# Mutating an antibody Fv against TusB

The target was the sulfurtransferase complex subunit TusB from Marinobacter: MTSLHTLHILNKTPGHPRSAACMEALRPGDALLLTENAVLALATSGCRGINIPVYALMPDVKARGLEQNAGEAALVSYPDMVDLTARAQHIISW

The starting binder was an antibody Fv: VH: QVQLVQSGAEVKKPGSSVKVSCKASGGSFSYSTISWVRQAPGQGLEWMGGIKLHVGRTNYAQKFQGRVTITADESTSTAYMELSSLRSEDTAVYYCARRPNTGRDYYRGYVWGQGTMVTVSS VL: QSVLTQPPSVSGAPGQRVTISCTGGNSYIGDENDVHWYQQLPGAAPKLLIYGNSNRPSGVPDRFSGSQSGTSASLAITGLQADDEADYYCQSVNDDRFVSFFGGGTQLTVL

A model of the two together, with the target as the first chain:
């Protein structure tokens, strides 16, 4: 099982300055978890070219009708998210 | 496109253990849920448990808790199910099934292995 | 003894419509669970027919359909063909809790 260095949890819209900062901070060995309005990035091509694992919280995707936009992003439940946080060495909330 | 190939049939004595392998090819193994399902001769399907590889989470059916262990080796794209303290009623065909956990099409790659017959007899 | 109840057998003539029920009470069929359906031909591994209550995977003919209402799910097969003779299973899945259950299975005979 591959270790996870930093889990980046983002809840800001794609246009928010914190979203841009989050994207710039991604490094090999990290993962990105999209929550709340950050899942809108699935609809805007904002996640294209990201070379680390991308996750999206399934309740937030469903609430916004974005199931068909998820592409290669892994959809996770709340219990799955807890498991991801437990595996990360570091967690950054944006 | 994804194919699952399981290990061969086994004959076991009561009280022993069996470990069945399930090797995946033609797809991303790490973003998969692998489930194990058994079927005794002439009987229905019975879910035993599974592993969500994308998050590293396992769970087991209550009936098998304490006797079953499900693991995976991502470097070989292989999942394993080990059942201990075997009894004659564990005689069954054991299947693995794989579901991808990405995108809107995650049931598109939902496939089953060919099954592994495990016979428990003295 | 499955927590999901299916009729043990159903039958129909070629061209007819048959339905297979799956009932399990609110604990197993309802808002927190999805129902999947599988076809198992003699000597073969099961094949997914319906997922998420009513969705067909690519390659499954539209004469197979699924529905869920209350604490019951149903698989409908229209235009019945001889090759539909098989065992059919429902499965209740709770993804959040990572647990599932199969129904006892239904043997479909095409007369």
């Amino acid at each position: 099982m591959t270790s996870l260095h930093t889990l980046h949890i983002l809840n800001k819209t794609p246009g928010h300055p914190r979203s841009a900062a989050c994207m710039e901070a991604l490094r090999p060995g990290d993962a990105l978890l999209l929550t709340e309005n950050a899942v809108l990035a699935l609809a805007t091509s904002g996640c294209r070219g990201i070379n680390i694992p991308v996750y999206a919280l399934m309740p937030d995707v469903k609430a916004r009708g974005l199931e068909q936009n998820a592409g290669e992003a892994a959809l996770v439940s709340y219990p799955d998210m807890v498991d991801l946080t437990a595996r990360a060495q570091h967690i950054i909330s944006w | 496109q994804v194919q699952l190939v399981q290990s061969g049939a086994e004959v076991k004595k009561p009280g022993s253990s069996v470990k069945v392998s399930c090797k995946a090819s033609g797809g991303s193994f790490s973003y998969s849920t692998i489930s194990w399902v058994r079927q005794a001769p002439g009987q229905g399907l019975e879910w035993m448990g599974g592993i969500k590889l994308h998050v590293g989470r396992t769970n087991y059916a209550q009936k098998f808790q304490g006797r079953v262990t499900i693991t995976a080796d991502e470097s070989t794209s292989t999942a394993y199910m080990e059942l201990s303290s075997l009894r004659s009623e564990d005689t069954a065909v054991y299947y693995c099934a794989r579901r991808p956990n990405t995108g809107r099409d995650y049931y598109r790659g939902y496939v089953w292995g060919q099954g592994t017959m495990v016979t428990v007899s003295s | 003894q499955s927590v999901l109840t299916q009729p043990p057998s159903v039958s129909g003539a070629p061209g007819q419509r048959v339905t297979i029920s799956c009932t399990g009470g609110n604990s197993y069929i309802g808002d927190e669970n999805d129902v999947h359906w599988y076809q198992q031909l003699p000597g073969a591994a099961p094949k997914l027919l319906i997922y998420g209550n009513s969705n067909r995977p690519s390659g499954v003919p539209d004469r197979f359909s699924g529905s869920q209402s209350g604490t019951s799910a149903s698989l409908a097969i229209t235009g019945l063909q001889a090759d539909d003779e098989a065992d059919y299973y429902c499965q209740s899945v709770n993804d959040d809790r990572f647990v599932s259950f199969f129904g006892g299975g239904t043997q479909l005979t095409v007369l």

Binder residues are labelled HC (heavy chain) or LC (light chain), and unlabelled residues belong to TusB. Numbering runs sequentially along each chain and follows no antibody scheme.

In the starting complex, CDR-H1 lay against Pro53, while CDR-H2 met the strand residue Tyr55 and the acidic helix residues Asp80 and Asp83. CDR-H3 ran along the loop and strand from Gly71 to Leu75, pairing backbone with backbone. CDR-L3 sat beside Pro79 and Asp80.

All structures and outcomes here came from computation, and none was measured. Each step was compared with the incumbent, the best design up to that point.

## 1. HC G103R and LC D95M

Computed against the starting design, HC G103R with LC D95M was strongly negative for binding. HC Gly103 in CDR-H3 had made backbone hydrogen bonds with Gly71 and Ala73, and LC Asp95 in CDR-L3 had sat near the like-charged Asp80. The variant could not be placed reliably on TusB, and this step did not separate the effects of the mutations. Both were discarded.

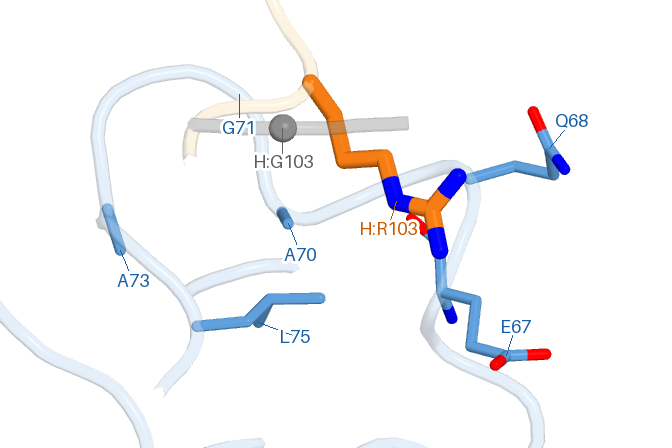
HC G103R near Gly71, Ala73 and Leu75, with the old side chain in gray, the new one in orange and target residues in blue. Each close-up shows one of several predicted models, with close polar atoms joined by dashes; the text follows the consensus of the predictions, so the two can differ.

## 2. HC K52H

Against the target, the HC K52H form was predicted to perform far worse than the incumbent. HC Lys52 in CDR-H2 had rested against Asp80 and formed a salt bridge with it, whereas the mutant gave no dependable binding geometry. Histidine, shorter and mostly neutral, probably could not replace that charge pairing. The lysine stayed.

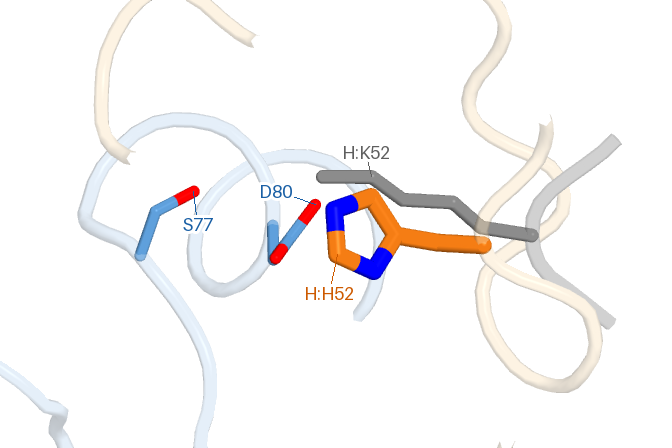
HC K52H beside Ser77 and Asp80.

## 3. HC H54Y

Here HC H54Y raised predicted binding and became the incumbent. In CDR-H2, HC His54 had leaned on Tyr55 and made a backbone hydrogen bond to it. Tyrosine kept that bond, shifted its packing to Val76 and Asp80, and hydrogen-bonded to Asp80. Its longer, hydroxyl-tipped side chain plausibly suited a spot where a nonpolar residue adjoins an acid.

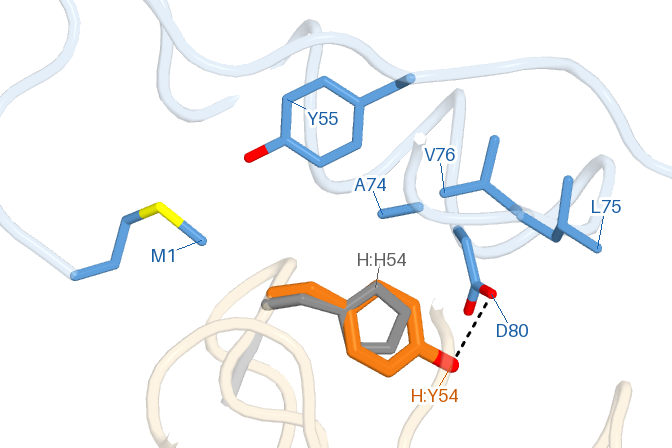
HC H54Y among Tyr55, Val76 and Asp80.

## 4. HC K52T and HC R57H

The modelled binding of the HC K52T and R57H variant fell far short of the incumbent's. HC Lys52 had formed a salt bridge with Asp80, and HC Arg57 with Asp80 and Asp83. No trustworthy complex emerged for the mutant. Stripping positive charge from CDR-H2 opposite an acidic helix was the likely cause, and neither mutation was kept.

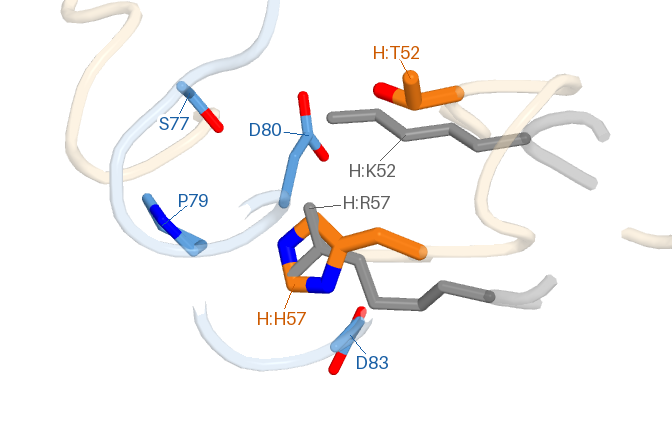
HC K52T and HC R57H facing Pro79, Asp80 and Asp83.

## 5. HC R104N

For HC R104N, predicted affinity came out flat. Asparagine at this CDR-H3 position preserved the packing and backbone hydrogen bond with Gly71 but gave up the salt bridge to Glu72. HC Arg57 also lost its packing against Asp83, and HC Gly103 its bond to Ala73. The salt bridge therefore seemed dispensable, although the incumbent retained arginine.

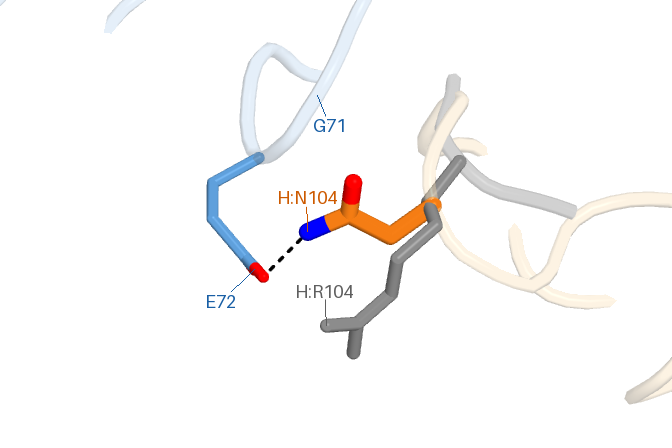
HC R104N next to Gly71 and Glu72.

## 6. HC Y31F

With HC Y31F, affinity was expected to increase, and the mutation was carried forward. HC Tyr31 in CDR-H1 had covered Pro53 and Ala74, and phenylalanine reached Tyr55 as well. Removing the hydroxyl may have let the ring settle better on this largely nonpolar patch. The gain came even though HC Arg57 lost its salt bridge to Asp80.

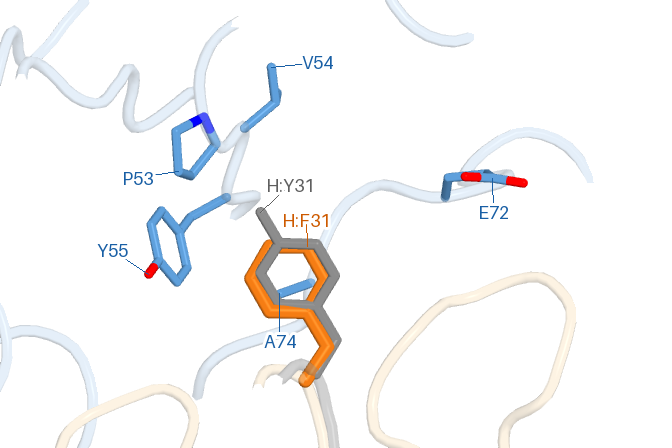
HC Y31F by Pro53, Tyr55 and Ala74.

## 7. HC Y106L

Computed against the incumbent, HC Y106L was neutral for binding. HC Tyr106 in CDR-H3 had rested on Met58, whereas leucine only grazed Met58 and Leu75. A hydrogen bond from the framework residue HC Glu74 to Thr2 also disappeared. A smaller hydrophobic side chain was apparently tolerable, but it was not adopted.

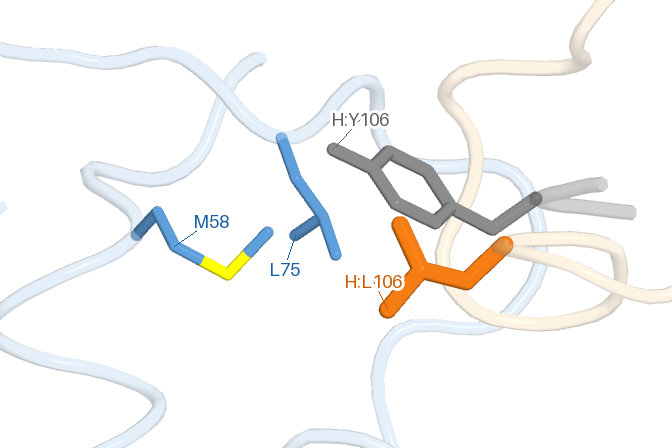
HC Y106L near Met58 and Leu75.

## 8. HC I51L

Against TusB, the HC I51L form was predicted to perform on a par with the incumbent. HC Ile51 in CDR-H2 had only brushed Met1, and leucine made no lasting contact, consistent with a peripheral position. Elsewhere, HC Arg104 traded its Gly71 contacts for packing against Glu67 and Gln68. Isoleucine was retained.

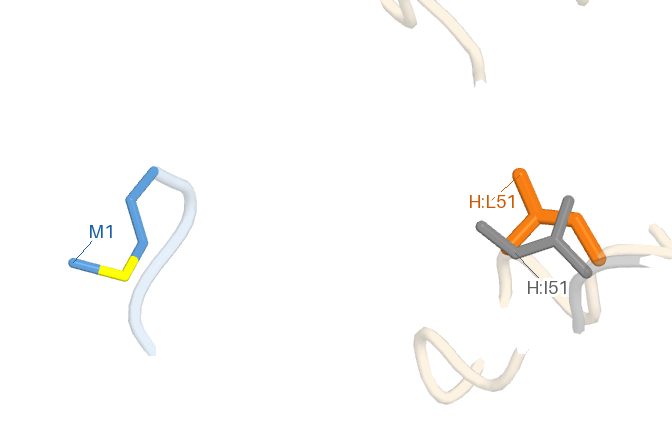
HC I51L with the target's Met1.

## 9. HC F31I

Here HC F31I kept modelled binding steady. Where phenylalanine had spanned Pro53, Tyr55 and Ala74, isoleucine engaged only Ala74. HC Tyr106 gained contact with Leu75, while HC Glu74 lost its bond to Thr2. The contacts did not clearly explain why the smaller footprint was tolerated. Phenylalanine remained.

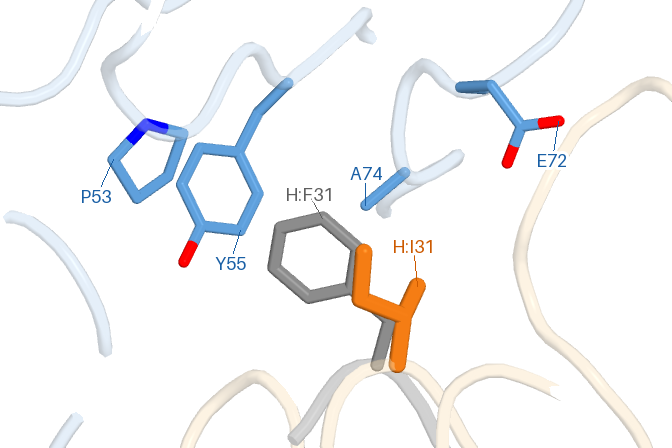
HC F31I alongside Pro53, Tyr55 and Ala74.

## 10. HC S30R and HC D105G

In predicted binding, the HC S30R and D105G variant outperformed the incumbent and replaced it. HC Ser30 in CDR-H1 had made no persistent contact, and arginine only skimmed Thr2 and Pro53. HC position 105 in CDR-H3 had no stable contact before or after. Both mutations made the binder more positive, which may have suited this acidic site, but neither could be credited alone.

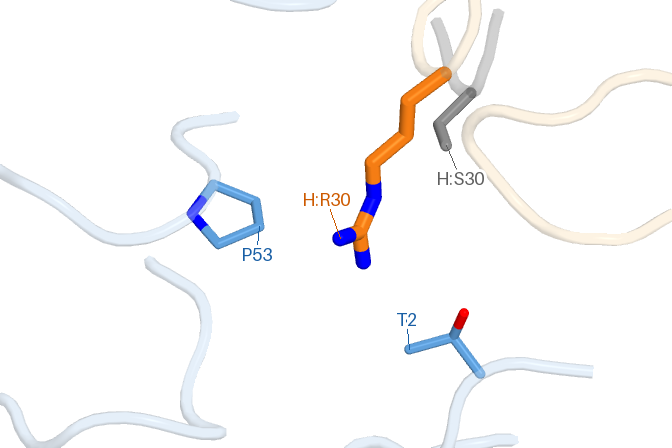
HC S30R near Thr2 and Pro53.

## 11. HC Y106S

For HC Y106S, predicted affinity went down, and the mutation was dropped. HC Tyr106 by then lay against both Met58 and Leu75, and serine held on to neither. Since leucine had been tolerated in step 7, the position probably needed hydrophobic bulk more than an aromatic ring.

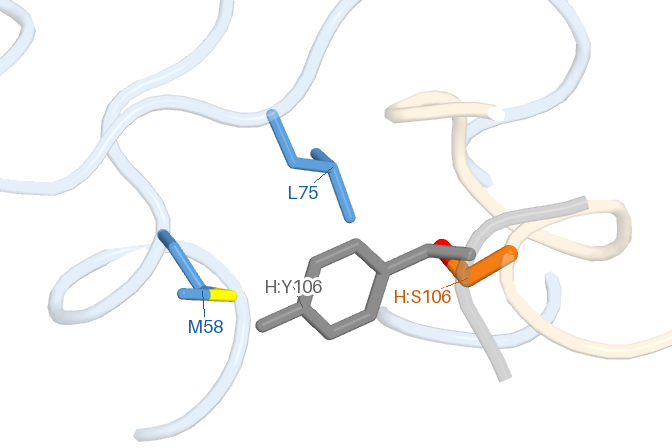
HC Y106S beside Met58 and Leu75.

## 12. HC Y107R

With HC Y107R, affinity was expected to rise, and this variant became the incumbent. HC Tyr107 in CDR-H3 had pressed against Glu67, yet arginine found no consistent partner. HC Phe31 regained contact with Tyr55, and HC Arg104 lost its backbone bond to Gly71. The local contacts did not explain the gain, though longer-range attraction to the acidic surface may have contributed.

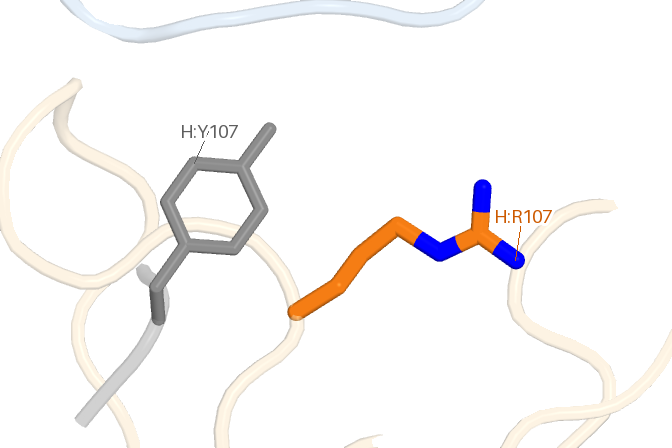
HC Y107R, with the old binder laid onto the new pose and no target residue close enough to draw.

## 13. HC F31L

Computed against the incumbent, HC F31L was negative for binding and was set aside. Leucine gave up the ring's packing against Pro53, Tyr55 and Ala74, making only glancing contact with Glu72 and Ala74. HC Gly103 also lost its bond to Ala73. Because isoleucine had been tolerated, ring loss alone was an insufficient explanation. Side-chain shape or the intervening mutations may have mattered.

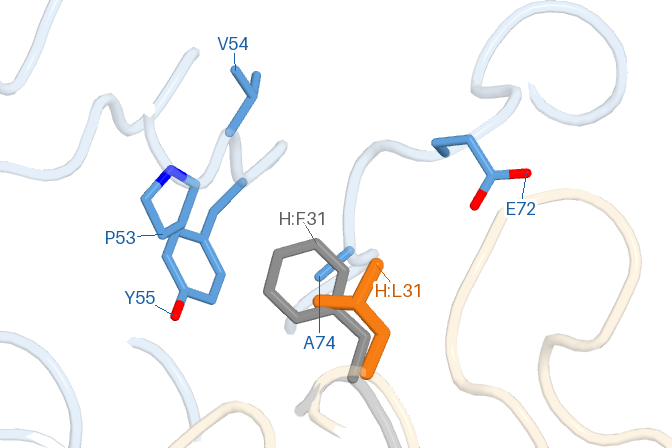
HC F31L near Pro53, Tyr55, Glu72 and Ala74.

## 14. HC G103A

Against the target, the HC G103A form was predicted to perform far worse than the incumbent. Alanine packed against Ala70 and Leu75, but the backbone hydrogen bonds with Gly71 and Ala73 vanished. Glycine probably allowed a close approach or backbone conformation that even a methyl group disturbed, which would also fit the arginine result in step 1. Glycine was kept.

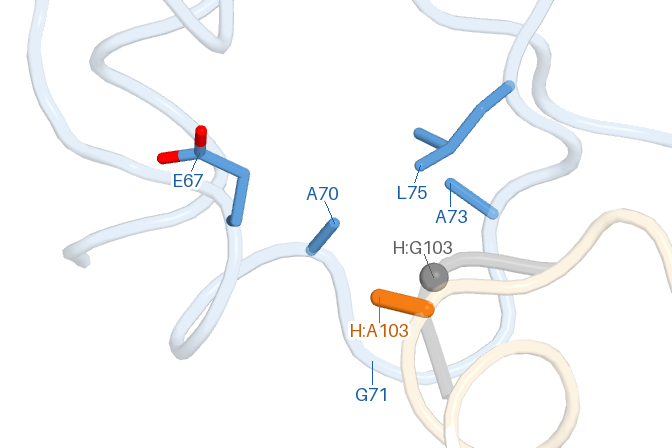
HC G103A among Ala70, Gly71, Ala73 and Leu75.

## 15. HC T58L and HC R104Y

Here HC T58L with HC R104Y raised computed binding, and both were carried forward. HC Arg104 had by then been only in light contact with Gly71 and Glu72. Tyrosine lay against both and restored the backbone bond to Gly71, while HC position 58 in CDR-H2 had no regular contact in either form. The ring may have steadied the loop pairing, but no variant isolated its effect.

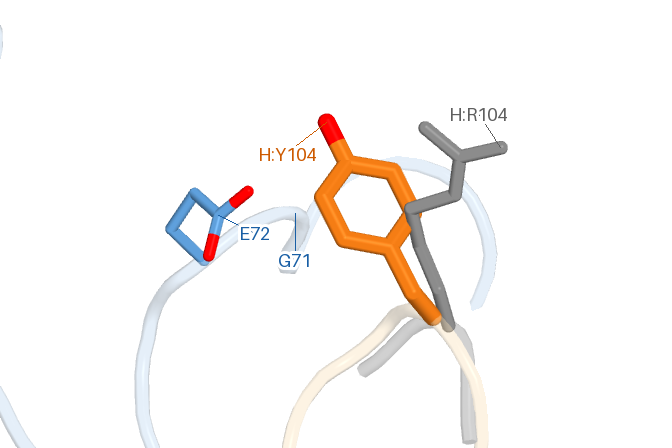
HC R104Y beside Gly71 and Glu72.

## 16. LC D95V

The LC D95V variant's predicted binding fell far below the incumbent's, so aspartate stayed. Valine removed the like-charge pairing with Asp80 and touched Met58, which might have seemed helpful. Elsewhere, HC Tyr54 gained packing with Tyr55 and HC Arg57 engaged Pro79 and Asp80, while HC Arg30 lost Pro53 and LC Asp96 lost Pro79. These scattered changes suggested a shifted pose but did not explain so large a loss.

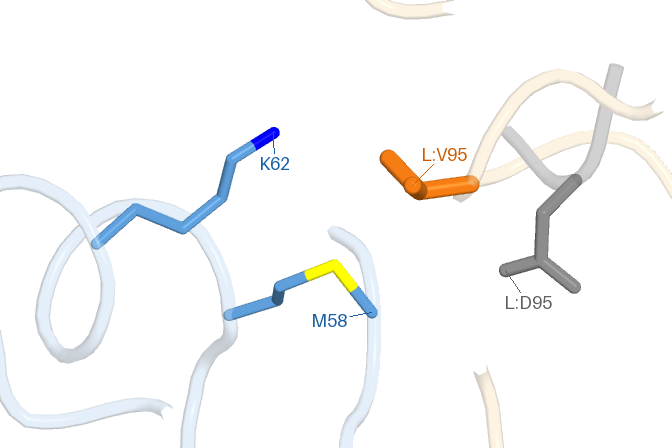
LC D95V near Met58 and Lys62, with the old binder laid onto the new pose.

## 17. HC T102Y

For HC T102Y, modelled affinity declined, and threonine was retained. HC Thr102 in CDR-H3 had fitted against Glu72 and Ala73, whereas tyrosine only brushed the stretch from Gly71 to Ala74. HC Gly103 and HC Tyr104 both lost their backbone bonds to Gly71, suggesting that the bulky ring pushed the loops apart.

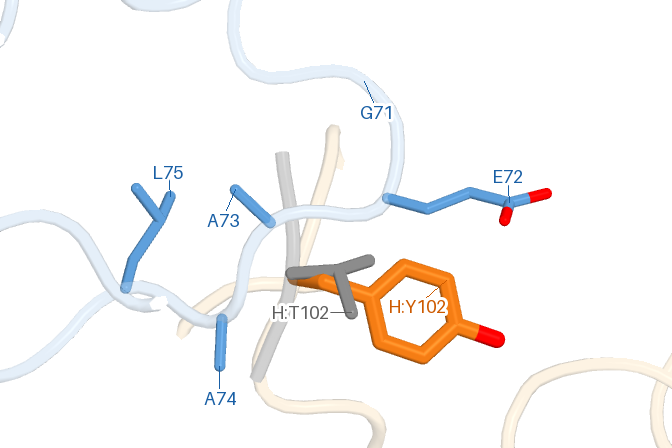
HC T102Y along the target segment from Gly71 to Leu75.

## The resulting design and its lessons

The overall best design came from step 15 and was predicted to bind far better than the start. It carried HC S30R, Y31F, H54Y, T58L, R104Y, D105G and Y107R, with the LC unchanged.

Its sequence was: VH: QVQLVQSGAEVKKPGSSVKVSCKASGGSFRFSTISWVRQAPGQGLEWMGGIKLYVGRLNYAQKFQGRVTITADESTSTAYMELSSLRSEDTAVYYCARRPNTGYGYRRGYVWGQGTMVTVSS VL: QSVLTQPPSVSGAPGQRVTISCTGGNSYIGDENDVHWYQQLPGAAPKLLIYGNSNRPSGVPDRFSGSQSGTSASLAITGLQADDEADYYCQSVNDDRFVSFFGGGTQLTVL

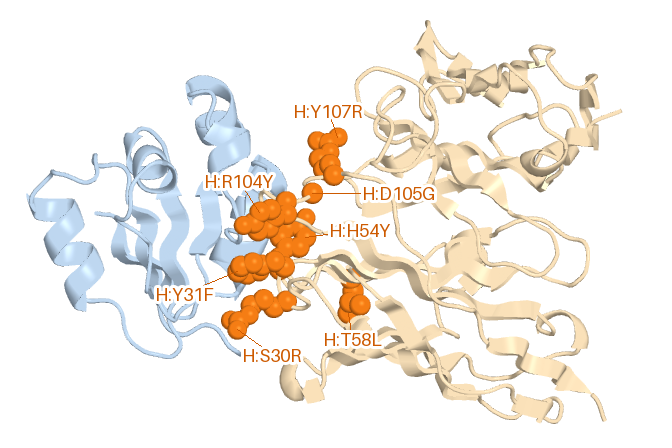
The whole final complex, with TusB in pale blue, the binder in pale orange and side chains that differ from the start as orange spheres.

The predictions favored a CDR-H3 whose backbone paired with Gly71, Ala73 and Leu75 through HC Asn101, Gly103 and Tyr104. That arrangement did best with glycine at HC 103 and a compact threonine at HC 102, while HC 104 was more permissive. HC 106 needed hydrophobic bulk toward Met58 and Leu75. At HC 31, phenylalanine suited the patch of Pro53, Tyr55 and Ala74, with isoleucine a tolerated alternative.

Opposite Asp80 and Asp83, the models favored the positive charges of HC Lys52 and HC Arg57, together with a hydrogen-bonding tyrosine at HC 54. A more positive rim also accompanied gains, although its mechanism remained uncertain.

The predictions argued against adding a side chain at HC 103, a large ring at HC 102, serine at HC 106 or leucine at HC 31, and against neutralizing CDR-H2. They also favored keeping LC Asp95 over a hydrophobic replacement, despite its apparent charge mismatch with Asp80.